Client: The target is a DUF3299 domain-containing protein.

Target sequence: MVMTLEEAIMKVAQLDPYQNVNIPFTPYITSPSGKVTVEPQMTRGFAFCSICNMVTGDGSITVRHIDGRTVEFHPVLYHYVKVGHPVPVAANRFDGVVSWKYGRRILGEEEKLNNITLLVDIMSDA

Starting binder sequence: MKPPLTPKMREAARDQMRLVARKIAFYADYAARQGSPGAAPYAERNRQLLAMGEEYVREHGLDPEEEVRRGQ

Folding the sequences together gives this model.
Amino acid sequence: MVMTLEEAIMKVAQLDPYQNVNIPFTPYITSPSGKVTVEPQMTRGFAFCSICNMVTGDGSITVRHIDGRTVEFHPVLYHYVKVGHPVPVAANRFDGVVSWKYGRRILGEEEKLNNITLLVDIMSDA
Amino acid sequence: MKPPLTPKMREAARDQMRLVARKIAFYADYAARQGSPGAAPYAERNRQLLAMGEEYVREHGLDPEEEVRRGQ
């Protein structure tokens, strides 16, 4: 049974102290299996949802597997998943925060699919 | 006044305000005890983020204080 992107993102949120008030406020949290870590890095800027204009924090969320696989995404993705917005292709926050440091680049559909697949695969071991 | 929020958007706005308020309290206490100048920009950013979230719900016809209380 393949986990959905929504299920994977909500599972990541459970391991993010900026999203889950029931866990300690630590630099990273390791999943119950011991195989996956979630490390939020929040920055001083602001981000806004391109659909509803709700303000979110700015930063990046890094998800690492002990086998070396890593995916990074922007915390606005939590908002899209929670409210049921389609993940915007043109506004693309899925590639993470790195693009903002050097200007914004638009990811192609294949790159987005690869990032989604990788996140789902990693979180299947959480 | 902007259109009413959907139930999921209303819940998300409420949750964000509550989480940000928790972060403000945490950073205020941590900075005071640790004397860390690096914490001050994060505390200020979270206060700004809370104010923007409150204004957002207000623009959509909701009282921010009532929304946070209702989620209890």

The structures and binding changes here are all computational predictions, not measurements.

What is your verdict on the binder substitution Arg45Lys: a help, a hindrance, or neither?

Consultant: Neither, really, by prediction. Arg45, in the binder's second helix, lies against target Arg44 and Phe46 and hydrogen-bonds to the Arg44 backbone. Lysine keeps that packing and bonds to the backbone of target Thr43 and Gly45 instead, so this loop seems to offer alternative partners. The starting sequence remains the working design.

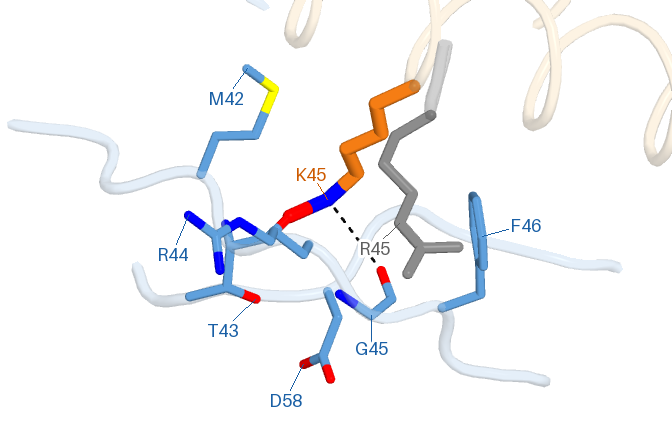
Arg45Lys beside target Thr43, Arg44, Gly45 and Phe46, with the old side chain gray, the new one orange and target residues blue. Dashes in these pictures mark polar contacts in a single prediction; a bond that most other predictions lack is treated as absent in the text.

Client: Would the Gln48Phe variant be a stronger or a weaker candidate for binding?

Consultant: Neither; it is predicted to be equivalent, and is not kept. Both side chains reach from the second helix to target Phe46, with no evident reward for the aromatic ring. Nearby, binder Arg45 loses its hydrogen bond to the target backbone.

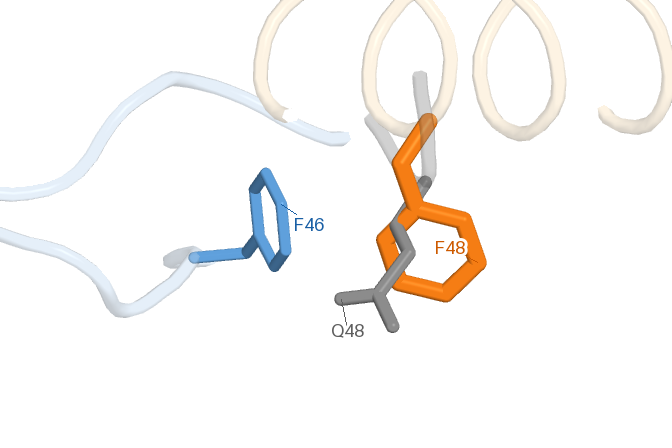
Gln48Phe beside target Phe46.

Client: Is Lys8Met deleterious to binding?

Consultant: Yes, it is predicted to be. Lys8, in the binder's first helix, rests against target Val83. Methionine is similarly long but uncharged, and with it the binder has no reliable placement on the target. The contacts do not explain why.

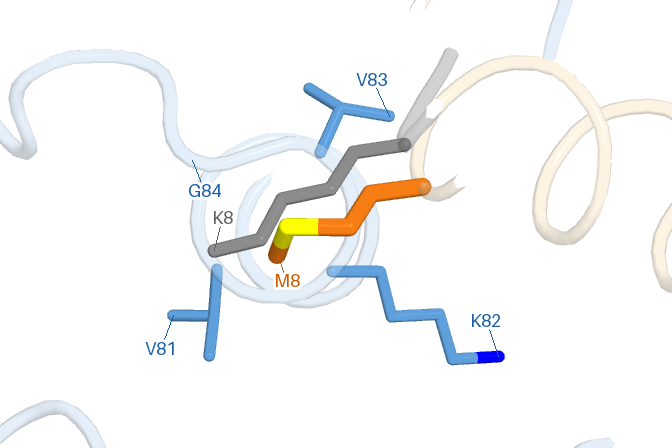
Lys8Met near target Lys82 and Val83.

Client: Is Met9Glu a help, a hindrance, or neither?

Consultant: A hindrance, in the model. Binder Met9 sits against target Cys52 and Val83, and with glutamate the docking becomes uncertain. Those nonpolar neighbors probably cannot compensate a charge for the water it must shed.

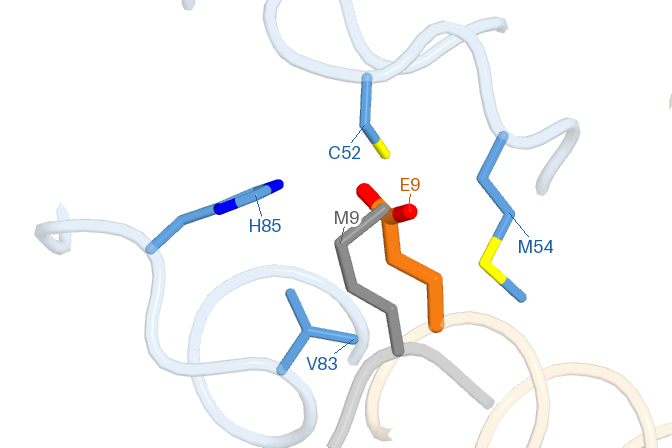
Met9Glu near target Cys52, Met54 and Val83.

Client: Would Arg22Lys make a stronger or a weaker candidate?

Consultant: Neither; predicted binding is about level, so arginine stays. From the first helix, Arg22 touches target Val21 and hydrogen-bonds to the backbone of target Pro17 and Ile23. Lysine keeps only the Val21 contact, which suggests that a long, positive side chain can suffice here without those bonds.

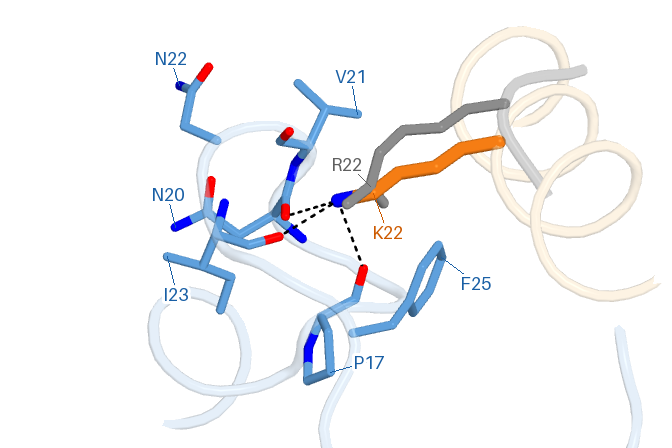
Arg22Lys beside target Pro17, Val21 and Ile23.

Client: Is Tyr56Arg deleterious?

Consultant: Yes, modelled binding is weaker. Tyr56, in the binder's second helix, lies against target Asn53 and Met54 and hydrogen-bonds to the backbone of target Cys52. The arginine variant finds no dependable binding position. Arginine can donate hydrogen bonds too, but presumably cannot reproduce the ring's fit against this strand.

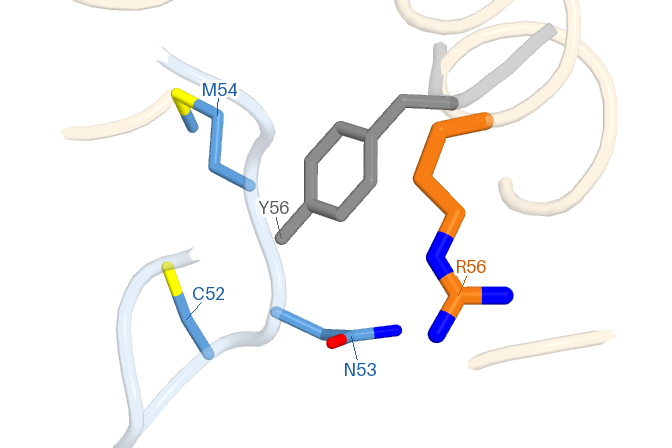
Tyr56Arg, overlaid on the working design's pose, near target Cys52, Asn53 and Met54.

Client: Could you give me your verdict on Met9Glu together with Met52Arg?

Consultant: A predicted hindrance. Binder Met52, in the second helix, covers a hydrophobic patch of target Phe46, Phe48 and Val55, while binder Met9 meets target Cys52 and Val83. With both charged, no convincing complex emerges. Met9Glu is already unfavorable alone, so the share due to Met52Arg is unknown.

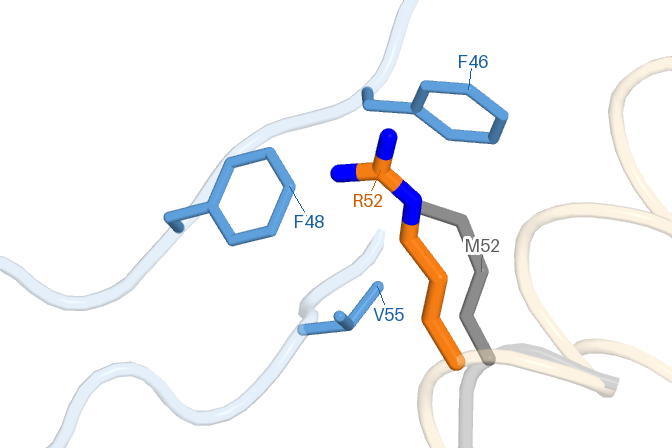
Met52Arg near target Phe46, Phe48 and Val55.

Client: Would Met9Arg with Lys23Thr be stronger or weaker?

Consultant: Weaker, the prediction suggests. These first-helix substitutions put a charge by target Cys52 and Val83 and shorten the side chain that reaches target Tyr18. The binder's placement becomes unclear. That fits a dislike of either charge at binder position 9, although threonine may contribute.

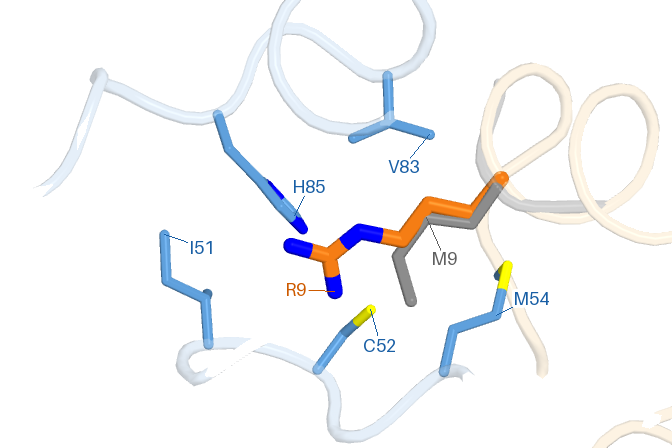
Met9Arg, overlaid on the working design's pose, near target Cys52, Met54 and Val83.

Client: Does Ala13Lys harm binding?

Consultant: Yes, it is expected to. The small methyl group of binder Ala13 sits against target Met54, and the lysine variant cannot be positioned with confidence. A long, charged side chain may crowd the first helix where it approaches the target strand.

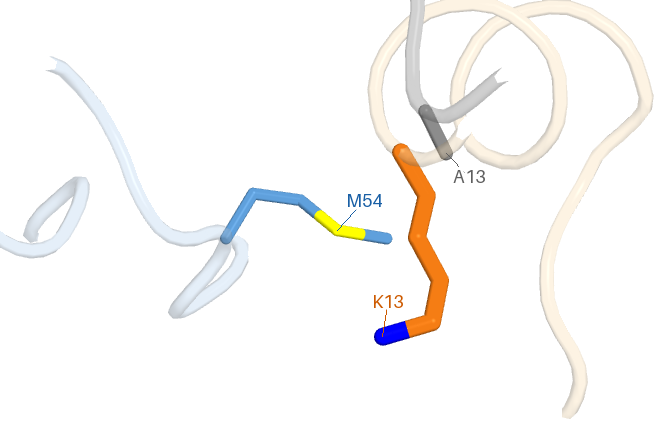
Ala13Lys beside target Met54.

Client: How do you judge Pro41Asp: help, hindrance, or neither?

Consultant: A help, by prediction, and it enters the working design. Pro41, in the binder's second helix, only grazes target Arg44, and aspartate makes no consistent contact. Elsewhere, binder Tyr42 gains packing against target Met42, while binder Arg45 leaves target Phe46. The benefit may be indirect, with the removal of proline letting the helix settle differently.

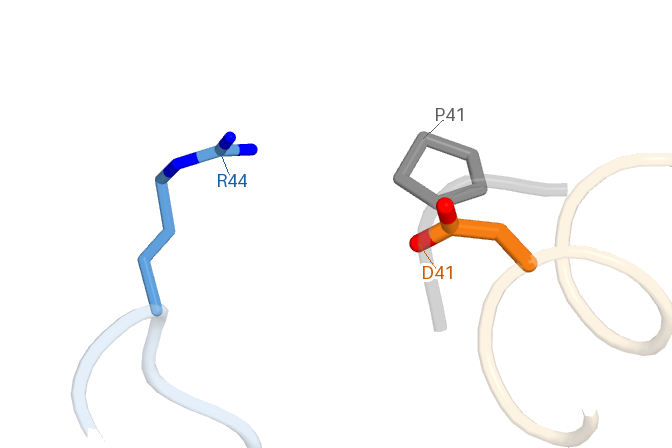
Pro41Asp near target Arg44.

Client: Would Tyr56Ser make that working design stronger or weaker?

Consultant: Much weaker, in the model, with no trustworthy bound arrangement. Serine retains a hydroxyl, but it lacks the ring that covers target Asn53 and Met54 and is probably too short to reach the backbone of target Cys52.

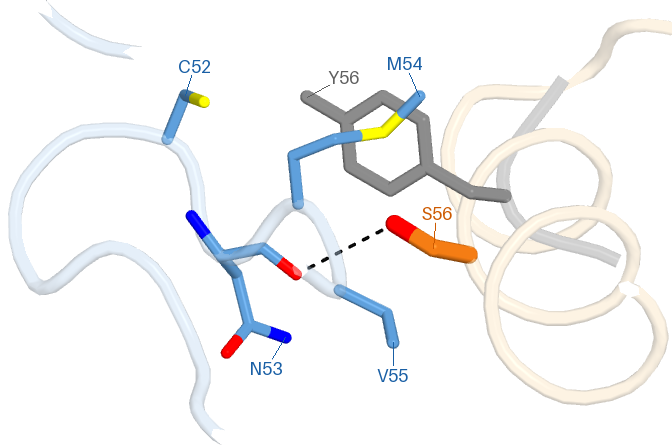
Tyr56Ser near target Cys52, Asn53 and Met54.

Client: Is Lys23Met deleterious?

Consultant: No, it is predicted to be neutral. Methionine keeps lysine's contact with target Tyr18 and adds target Phe25, while binder Arg45 regains target Phe46. A nonpolar chain is a reasonable partner for those rings, but the added contacts bring no clear advantage, and the substitution is not carried forward.

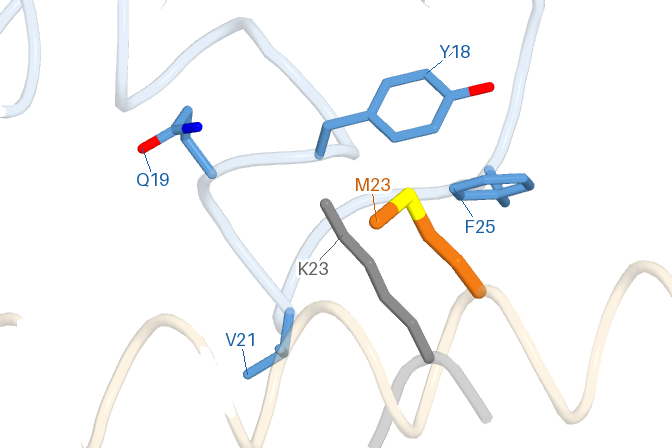
Lys23Met beside target Tyr18 and Phe25.

Client: What is your verdict on Met9Val?

Consultant: A help to predicted binding, so it joins Pro41Asp in the working design. Valine touches the same target residues as methionine, Cys52 and Val83, and binder Gln16 now meets target Met54. Unlike glutamate or arginine, valine keeps the site nonpolar, and its compact shape may let the first helix sit more snugly.

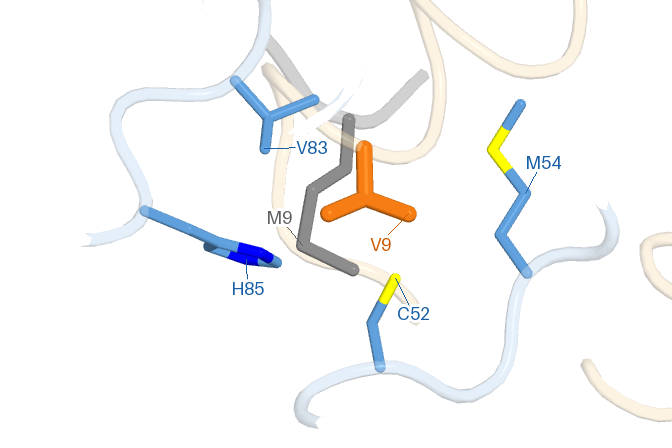
Met9Val near target Cys52, Met54 and Val83.

Client: Would Lys23Ile with Arg45Ser be a stronger or a weaker candidate?

Consultant: Far stronger, by prediction, and both are carried forward. Just before this change, binder Lys23 touches target Val21 and hydrogen-bonds to the backbone of target Tyr18. Isoleucine instead nestles against target Tyr18 and Phe25, aromatic partners that suit a branched hydrocarbon.

Binder Arg45, by this stage, contacts target Met42, bonds to the backbone of target Thr43 and forms a salt bridge with target Asp58. Serine trades these for contact with target Arg44 and a hydrogen bond to the backbone of target Gly45.

Meanwhile, binder Arg22 recovers its backbone bonds to target Pro17 and Ile23 and reaches target Phe25, which binder Tyr27 and Tyr30 no longer touch. The interface seems to resettle along both target loops, and neither substitution can be credited alone.

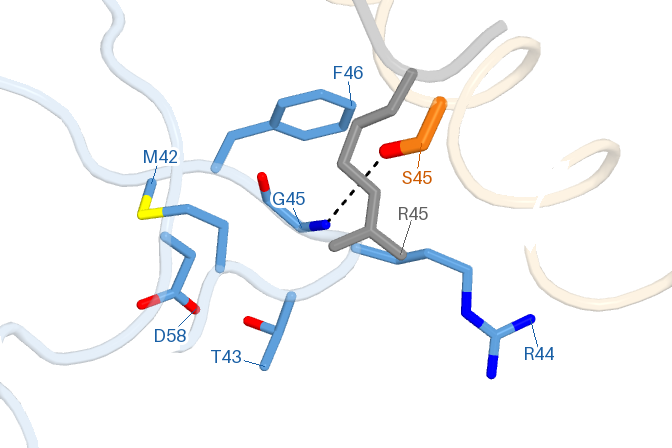
Arg45Ser near target Met42, Thr43, Arg44, Gly45 and Asp58.

Client: Is Leu19Gln deleterious to binding?

Consultant: No, the computed effect is neutral, and leucine stays. Leu19, in the binder's first helix, leans on target Gln19. The new glutamine instead touches target Tyr18 and hydrogen-bonds to the backbone of target Pro17 and Tyr18. Those bonds may only repay the cost of taking an amide out of water.

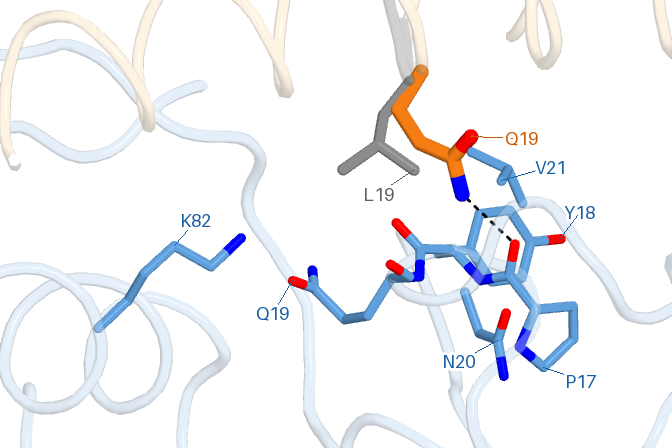
Leu19Gln beside target Pro17, Tyr18 and Gln19.

Client: Would you call Tyr56Val a help, a hindrance, or neither?

Consultant: A large hindrance, in the model. Binder Tyr56 spans target Cys52, Asn53 and Met54 and still makes its backbone hydrogen bond. With valine, the binding geometry is unresolved. Taken with arginine and serine, this suggests that the site wants tyrosine's combination of reach, flat surface and hydroxyl.

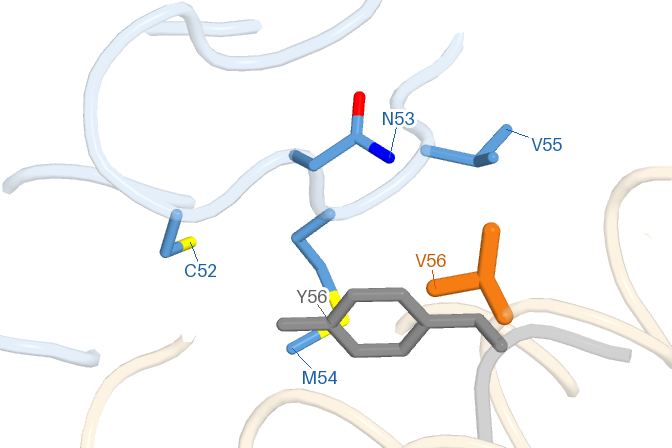
Tyr56Val near target Cys52, Asn53 and Met54.

Client: Would Arg22Asn with Gln48Tyr be stronger or weaker?

Consultant: Much weaker, as predicted. Asparagine at binder position 22 loses the backbone bonds to target Pro17 and Ile23 and only brushes target Val21 and Phe25. Tyrosine at position 48 keeps the contact with target Phe46. Elsewhere, binder Tyr42 leaves target Thr43, binder Ser45 loses its bond to target Gly45, and binder Pro3 picks up target Cys52.

Since lysine at 22 and phenylalanine at 48 are each tolerated in the starting design, asparagine's short reach and missing charge are plausible causes, but the pair does not isolate them.

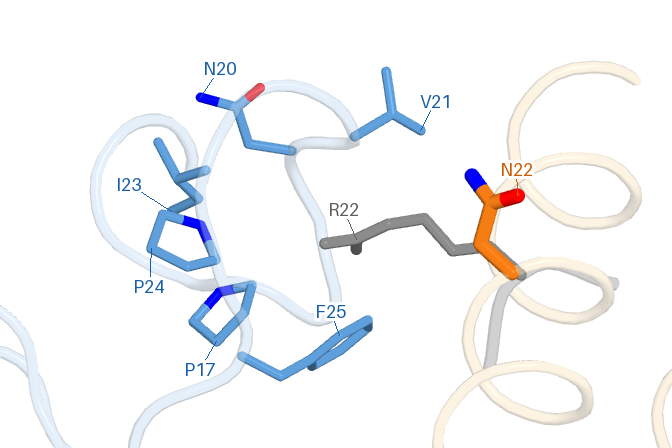
Arg22Asn near target Pro17, Val21, Ile23 and Phe25.

Client: Is Ala12Phe with Tyr42Val deleterious?

Consultant: Yes, predicted binding falls. Ala12, in the first helix, touches target Met54, and phenylalanine extends that to target Thr56, His79, Lys82 and Val83. In the second helix, Tyr42 meets target Tyr18, Met42 and Thr43, whereas valine has no lasting contact. Binder Gln16 also leaves target Met54 and binder Ser45 loses its bond to target Gly45, though binder Leu19 gains target Val21. The cost could come from the missing tyrosine, from crowding by phenylalanine, or from both.

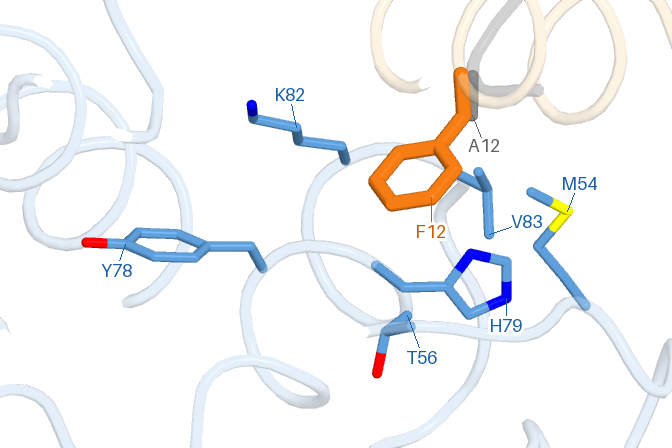
Ala12Phe among target Met54, Thr56, His79, Lys82 and Val83.

Client: Which design comes out best overall?

Consultant: The one carrying Met9Val, Lys23Ile, Pro41Asp and Arg45Ser. It is predicted to bind far better than the start, and its interface is modelled with confidence.

Final sequence: MKPPLTPKVREAARDQMRLVARIIAFYADYAARQGSPGAADYAESNRQLLAMGEEYVREHGLDPEEEVRRGQ

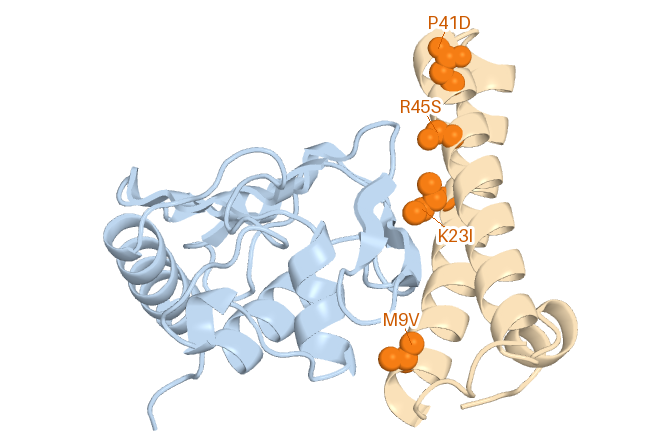
The whole final complex, with the target pale blue, the binder pale orange and the side chains that differ from the start as orange spheres.

Client: What does this target want from a binder, then?

Consultant: Around target Cys52, Met54 and Val83, the predictions favor a compact, nonpolar valine at binder position 9, a small alanine at 13, and lysine over methionine at 8. They most consistently favor binder Tyr56, lying along the target strand and bonding to the backbone beside it.

At the target loop from Pro17 to Phe25, they favor a long, positive side chain at binder position 22, with binder Ile23, Phe26 and Tyr27 against the target's aromatic rings. Along target Met42 to Phe46, the best design uses binder Tyr42 and Ser45, with aspartate preferred to proline at 41. The support for binder Ile23 and Ser45 applies to them as a pair. Binder Leu49 and Met52 give hydrophobic cover to target Phe46 and Val55, though neither is varied alone, and binder positions 19 and 48 each tolerate a different side chain.

The predictions argue against charge at binder position 9, a long charged residue at 13, and replacing Tyr56. Less directly, they discourage shortening binder residues 22 and 42. They also give no automatic reward for extra contacts or hydrogen bonds, so each substitution is best judged by how the whole interface responds.